Designing a minibinder against a recombinase zinc beta ribbon protein

The target is a recombinase zinc beta ribbon domain-containing protein from Micromonosporaceae, possibly a single domain of it.

Target sequence: MGIMVTAQPRGSRSDPYFLRGLLYCGERRLVPVYSARSARYYACPNLRCRRLLVLAEEIEQLVWGRYVQLNADAADTVSRDRRRDALLTVLQGVRIGASLNDLDFSWRD

Starting binder sequence: GLELFVDEQYENFLMGLPEIKEEDAKKLRAIPEKEAKKYLAEFLDKHGEEIFEDLEEISDKYHGDPEKQKKEEQKLLRKKGLKFVLKALKKQ

Predicted complex (target, then binder):
Amino acid sequence: MGIMVTAQPRGSRSDPYFLRGLLYCGERRLVPVYSARSARYYACPNLRCRRLLVLAEEIEQLVWGRYVQLNADAADTVSRDRRRDALLTVLQGVRIGASLNDLDFSWRD
Amino acid sequence: GLELFVDEQYENFLMGLPEIKEEDAKKLRAIPEKEAKKYLAEFLDKHGEEIFEDLEEISDKYHGDPEKQKKEEQKLLRKKGLKFVLKALKKQ
């Protein structure tokens, strides 16, 4: 399943959600939200989604890990606050399948 | 999934009790945790689409200000969750 290419804002040093607008569950784009205790989540707006809340650090580690795996030399010099800009050069989006072990990456041409 | 989000709403519910009339807070405080979570699951099932639309608007508006985003999300969720549970109690 393809992900529609959408204009994505550049990374913001004050925005901790570096995957904002890049994560999907089915056809629904995940929404960055905070928990009552200020833990960060990406939330699926589909109420029937058994996952519903994705812990932001967990999915961010998985996606960044994939970037590092494919771009090791470039990744070595990227600080956390620059990760979004780096990802945007190569990534259109990530679809989460049945579990977080089932990620479908849509890479830019 | 939904269980985690219900757990989060229960925390919001408890944190919101000092912000309402003591008369209402007393009634809400008396509800056992399991029963309150049942009402909050109903809240999410009935109003979740509207809630996520509101959360997305807050996220878009305050994406550069994490503290403001957190504050506005908590304010929204506490207010609507408490109101729903209080209304559900009155229908018993």

All structures and binding outcomes here are computed predictions, and none comes from an experiment.

The first design swaps a proline in the binder's fourth helix, P66F, and predicted affinity falls. Pro66 rests against target Ser14 and Pro16. Phenylalanine keeps Pro16, reaches Tyr34 and forms a backbone hydrogen bond with Ser14, while binder Gln69 trades its hydrogen bond to the target's Pro32 backbone for one to Arg20. Proline's rigidity may matter more than the added reach. The starting sequence remains the template, the best design so far.

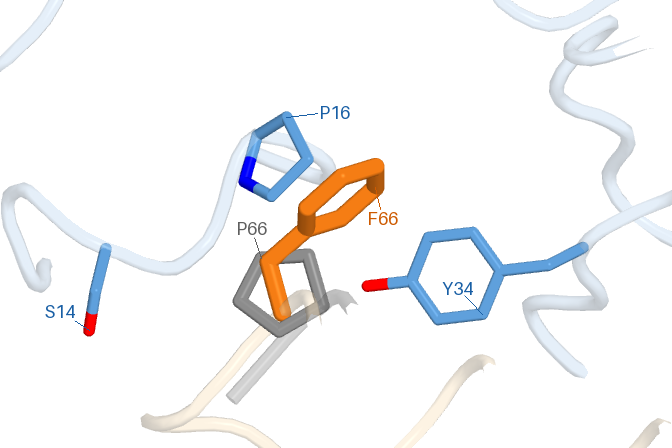
P66F beside target Ser14, Pro16 and Tyr34, with the old side chain gray, the new one orange and target residues blue. In every panel, a dashed line is a polar contact in that particular model; the discussion ignores those that don't recur across predictions.

Combining E8S, D45P and E56R sends predicted affinity down steeply, and the binder cannot be placed reliably. In the template, Glu8 contacts target Ser35 and hydrogen bonds to the Ala36 backbone, Asp45 is peripheral, and Glu56 forms a salt bridge with target Arg29. Shortening Glu8, putting proline in a helix and facing arginine with arginine could each hurt.

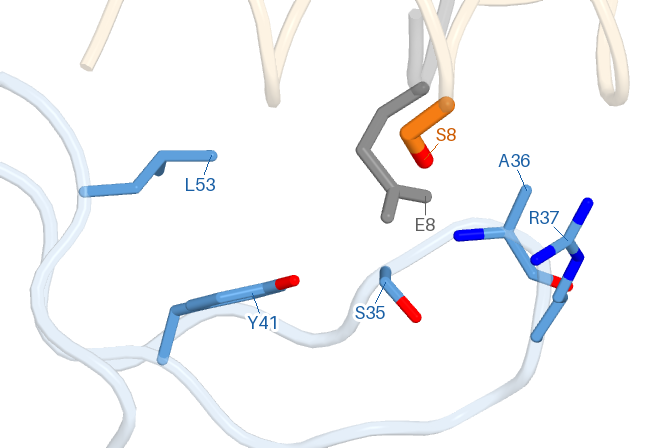
E8S overlaid on the template's pose, near target Ser35, Ala36 and Arg37.

With E8K alone, predicted affinity again falls sharply and no dependable complex emerges. Lysine cannot accept the hydrogen bond that glutamate presumably takes from the target's Ala36 backbone, and it brings positive charge near target Arg37.

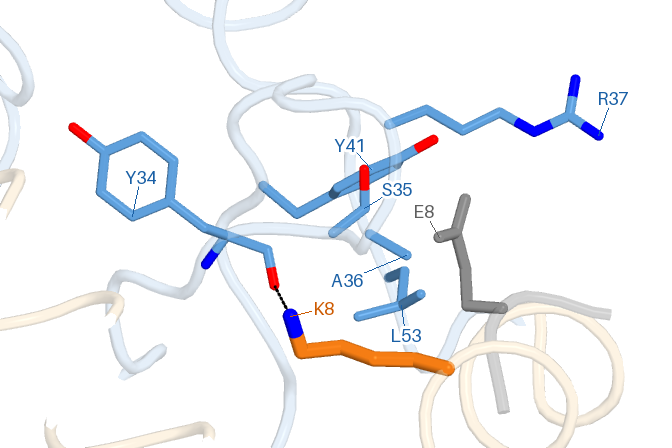
E8K with target Ser35, Ala36 and Arg37.

L44F, in the third helix, lowers predicted affinity. Either side chain only grazes target Leu47, yet binder Leu4 and Phe5 lose contact with target Leu53 and Leu52, respectively, and Glu8 loses its hydrogen bond. The larger ring may displace the binder's first helix.

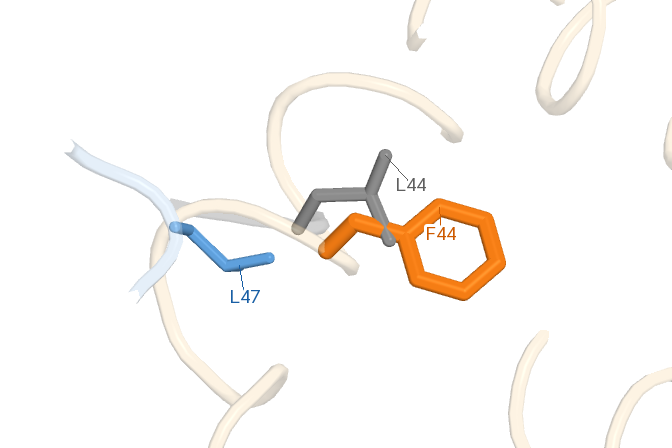
L44F next to target Leu47.

Pairing E8Y with K70M brings a large fall in predicted affinity and leaves the binding position uncertain. Glu8's carboxylate gives way to a bulky ring, and Lys70, which lies against target Tyr34, loses its charge. The earlier lysine swap casts suspicion on position 8, but the effects cannot be separated.

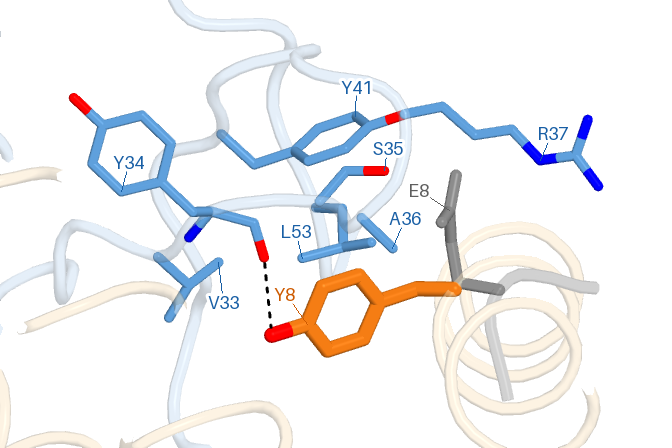
E8Y among target Tyr34, Ser35, Ala36 and Arg37.

Next come E56V and H63Y, and predicted affinity falls far, with no trustworthy placement. Valine cannot reproduce Glu56's salt bridge to target Arg29, while tyrosine enlarges a loop residue that leans on target Arg20. Either could be responsible.

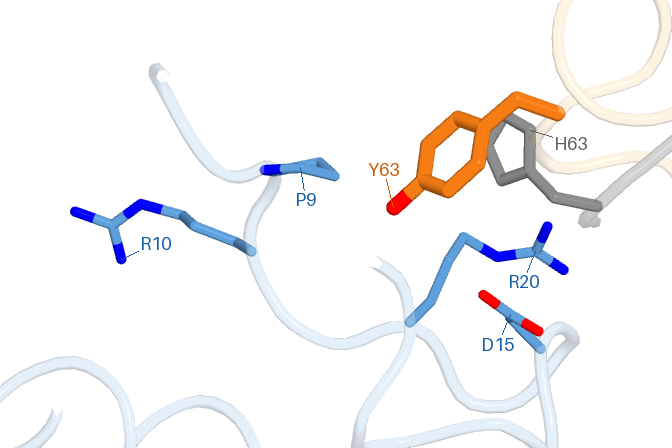
H63Y near target Pro9, Arg10, Asp15 and Arg20.

L2R, E8Q and K70H together cut predicted affinity heavily, and the complex is no longer modelled with confidence. Leu2 offered target Leu52 a hydrophobic partner, which arginine would replace poorly. Glutamine keeps Glu8's shape without its charge, and histidine alters the side chain facing target Tyr34. With three swaps, this cannot establish that position 8 needs a charge.

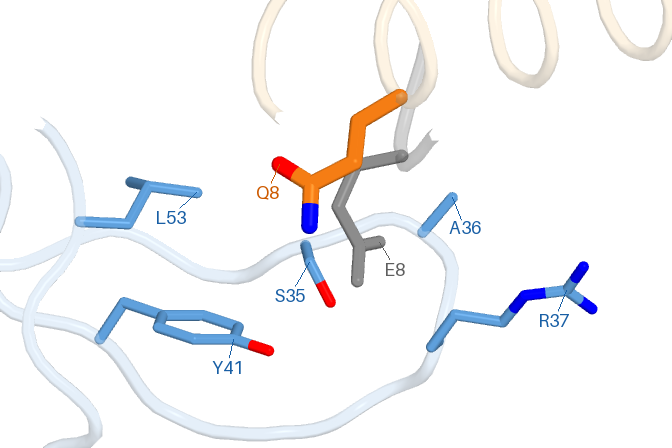
E8Q beside target Ser35, Ala36 and Arg37.

With F5M and Q69M, predicted affinity rises. Met5 keeps phenylalanine's contacts with target Leu52 and Leu53. Met69 gives up glutamine's hydrogen bond to the target's Pro32 backbone and instead nestles against Pro32 and Tyr34, while binder Lys70 gains a hydrogen bond to target Ser38. Flexible, nonpolar methionine plausibly fits these hydrophobic surfaces well, though neither swap is tested alone. This design becomes the template.

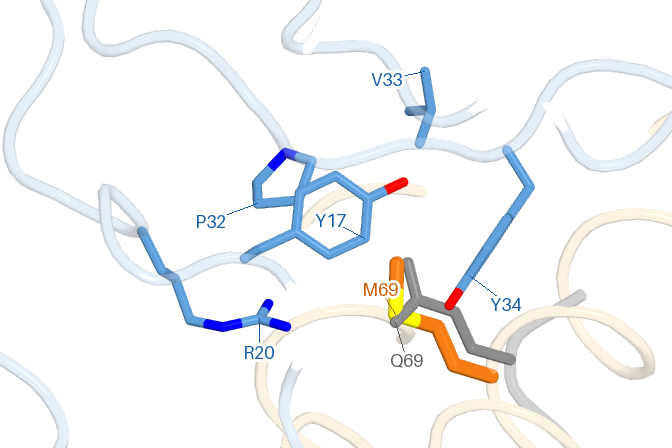
Q69M with target Tyr17, Pro32 and Tyr34.

Adding L2I, S59R and E73F makes predicted affinity fall steeply, with no credible binding arrangement. Ser59 hydrogen bonds to target Arg20, so arginine here would bring like charges together. Phenylalanine's side chain cannot make Glu73's hydrogen bond to the target's Tyr34 backbone, and isoleucine reshapes the contact with target Leu52. The template stands.

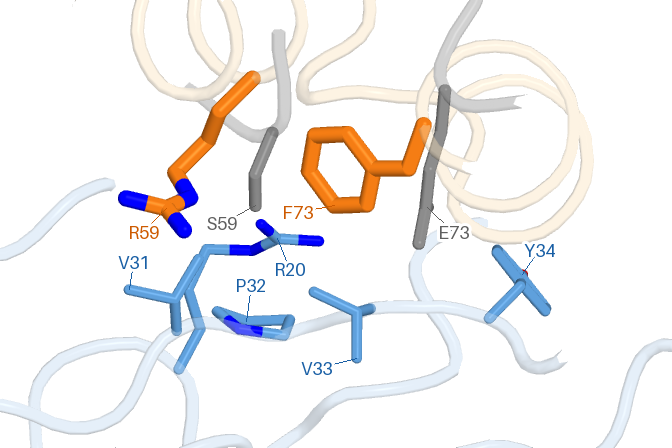
S59R and E73F overlaid on the template's pose, near target Arg20, Val33 and Tyr34.

A large fall in predicted affinity follows F52L, K70Q and E73V, and the binder finds no reliable position. Phe52 spans target Ala43, Pro45 and Leu47, a patch that leucine would probably cover less fully. The other swaps remove the side chains bonding to target Ser38 and the Tyr34 backbone, so the blame is unresolved.

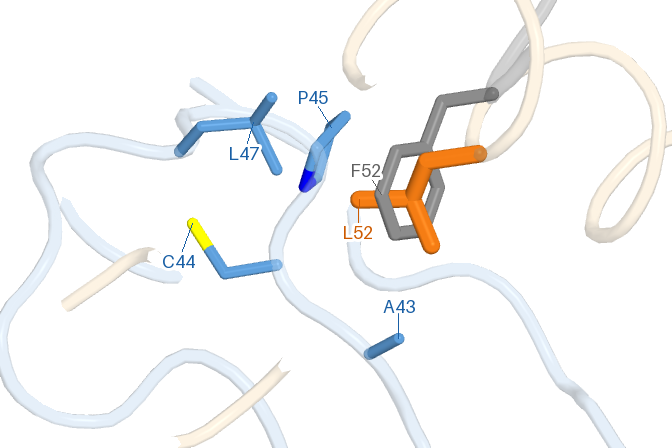
F52L overlaid on the template's pose, with target Ala43, Cys44, Pro45 and Leu47.

Under L2M and G48K, predicted affinity falls drastically and the placement becomes doubtful. Methionine is a mild substitute for the leucine touching target Leu52. Gly48 only brushes target Leu47, but glycine may be there where a side chain has no room, an idea this pair cannot confirm.

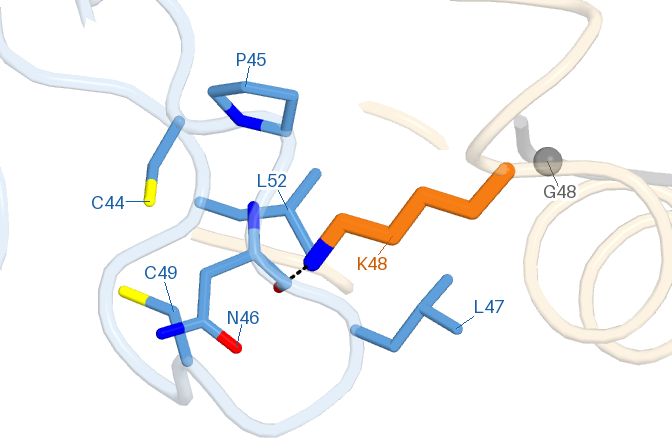
G48K near target Pro45, Asn46, Leu47 and Leu52.

K70P by itself drives predicted affinity far down, leaving no convincing complex. Lys70 lies along target Tyr34 and hydrogen bonds to Ser38. Proline lacks that reach and has no backbone NH, so it probably also distorts the binder's fourth helix.

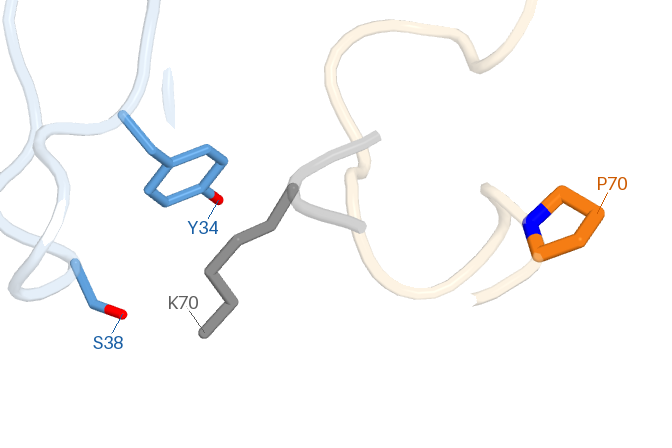
K70P overlaid on the template's pose, beside target Tyr34 and Ser38.

For E11P, too, predicted affinity falls sharply and the docking is uncertain. Glu11 touches target Ala36 and forms a salt bridge with Arg37. Proline removes the charge and may bend the first helix as well.

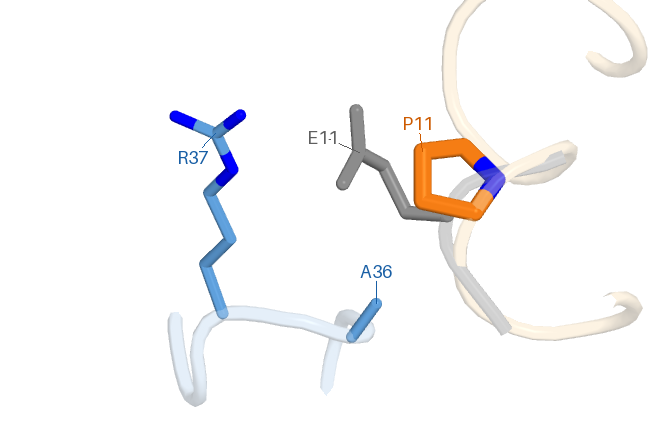
E11P overlaid on the template's pose, beside target Ala36 and Arg37.

The loop swap H63A raises predicted affinity. Alanine still touches target Arg20, so the histidine ring appears dispensable. Elsewhere, binder Asn12 takes over from Glu11 against target Ala36, Met69 reaches target Tyr17, and Gln74 hydrogen bonds to the target's Ser35 backbone, although Lys70 loses its bond to Ser38. A smaller side chain may let the binder settle more snugly. Ala63 joins the template.

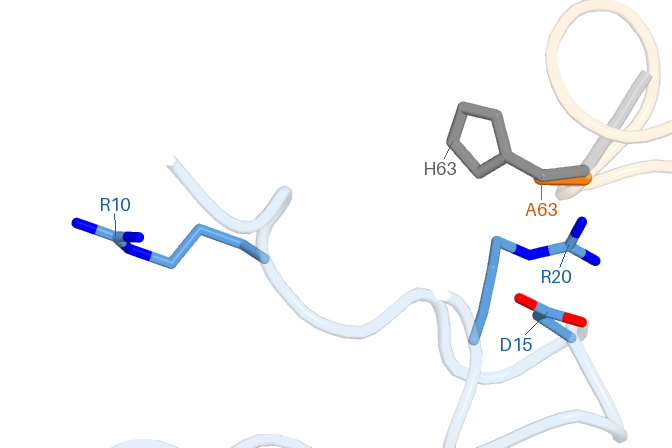
H63A with target Arg10, Asp15 and Arg20.

When N12H, M15Q and E73Q go in together, predicted affinity rises again. His12 and Gln15 retain contact with target Ala36, and Gln15 adds a hydrogen bond to its backbone. Gln73 keeps the bond to the target's Tyr34 backbone and adds one to that of Pro32, while binder Leu55 regains contact with target Val33. An amide can both donate and accept hydrogen bonds, which likely suits this exposed strand edge. The gain belongs to the set, and all three swaps are carried forward.

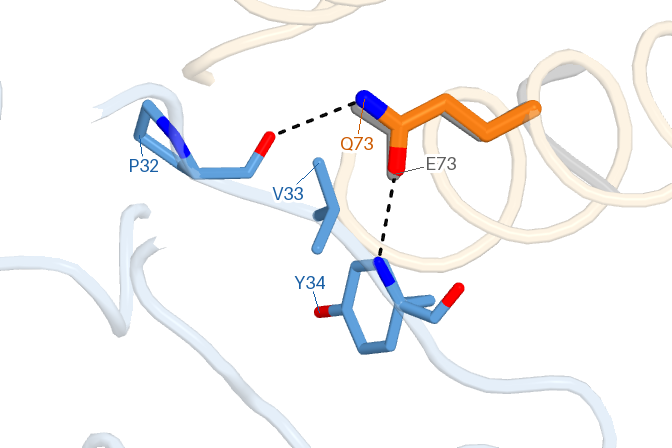
E73Q alongside target Pro32, Val33 and Tyr34.

S59V, D60K and K70E lower predicted affinity greatly. Val59 touches target Pro32 but loses serine's hydrogen bonding to Arg20, and Lys60 makes no lasting contact where aspartate skimmed that arginine. Glu70 stays against target Tyr34 and hydrogen bonds to Ser38. Binder Phe52, Ala63 and Met69 lose contact with target Leu47, Arg20 and Pro32, respectively. Disruption around Arg20 seems the likeliest cause, though it is not isolated.

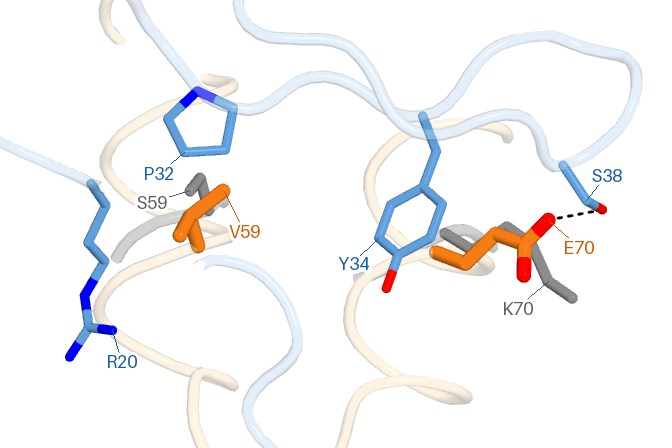
K70E and S59V with target Arg20, Pro32, Tyr34 and Ser38.

Predicted affinity falls a long way with E11Y. The salt bridge to target Arg37 disappears, tyrosine only glances off Ala36 and Arg37, and binder Phe52 loses contact with target Val31. Both proline and tyrosine remove the negative charge here, suggesting that the salt bridge matters.

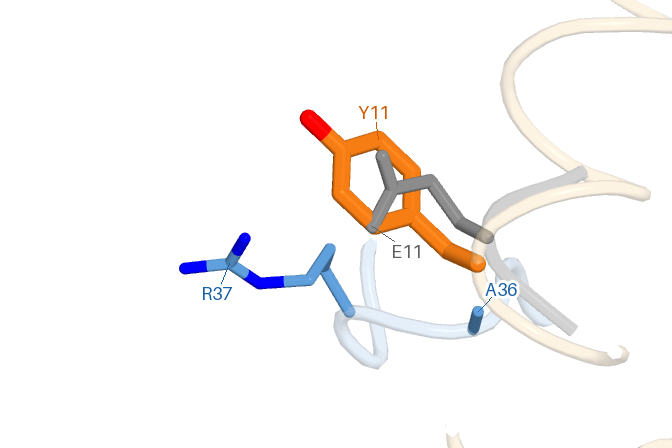
E11Y near target Ala36 and Arg37.

G1Q leaves predicted affinity essentially unchanged. Gly1 hovers near target Cys49, Arg50 and Leu52, whereas glutamine rests against Arg50. An extra contact at a presumably mobile chain end seems to add little, and the template keeps glycine.

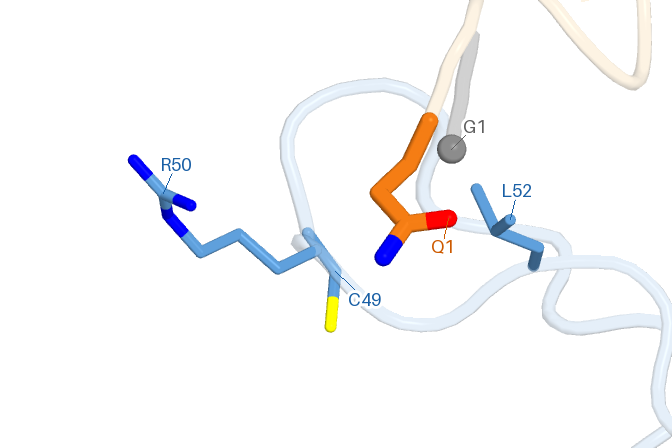
G1Q beside target Cys49, Arg50 and Leu52.

The best design overall carries F5M, N12H, M15Q, H63A, Q69M and E73Q. Its predicted affinity is far above that of the start, and its interface is modelled with confidence.

Final binder sequence: GLELMVDEQYEHFLQGLPEIKEEDAKKLRAIPEKEAKKYLAEFLDKHGEEIFEDLEEISDKYAGDPEKMKKEQQKLLRKKGLKFVLKALKKQ

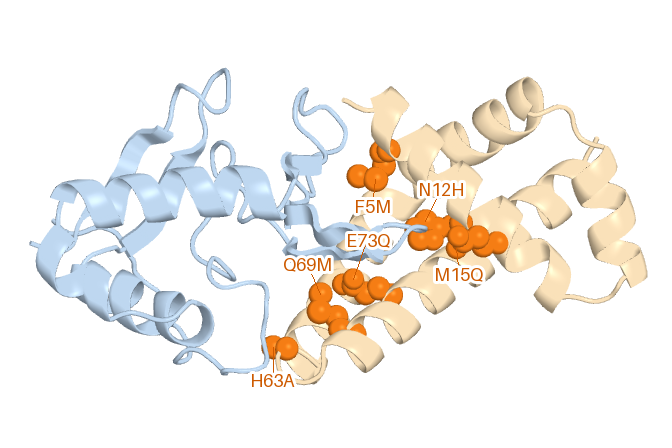
The final complex, with the target pale blue, the binder pale orange and side chains that differ from the start as orange spheres.

The predictions favor a binder that meets the target's arginines with acidic or small residues: Glu11 for Arg37, Glu56 for Arg29, and Ser59 and Ala63 for Arg20. They favor hydrogen bonds to the target backbone from Pro32 to Ala36, supplied by binder Glu8, Gln15, Gln73 and Gln74. Nonpolar side chains cover the hydrophobic surfaces, with binder Leu4 and Met5 at the target's Leu52 and Leu53 patch, Phe52 across Val31, Ala43, Pro45 and Leu47, Leu55 on Val33, and Met69 among Tyr17, Pro32 and Tyr34. Support is firmest for Glu8, Glu11 and Ala63, where single swaps isolate the effect.

The predictions argue against lysine at binder position 8, loss of the acid at 11, proline at 11 or 70, and phenylalanine at 44 or 66. More tentatively, because those swaps came in groups, they discourage positive charge facing target Arg20 or Arg29 and a large side chain at binder position 48.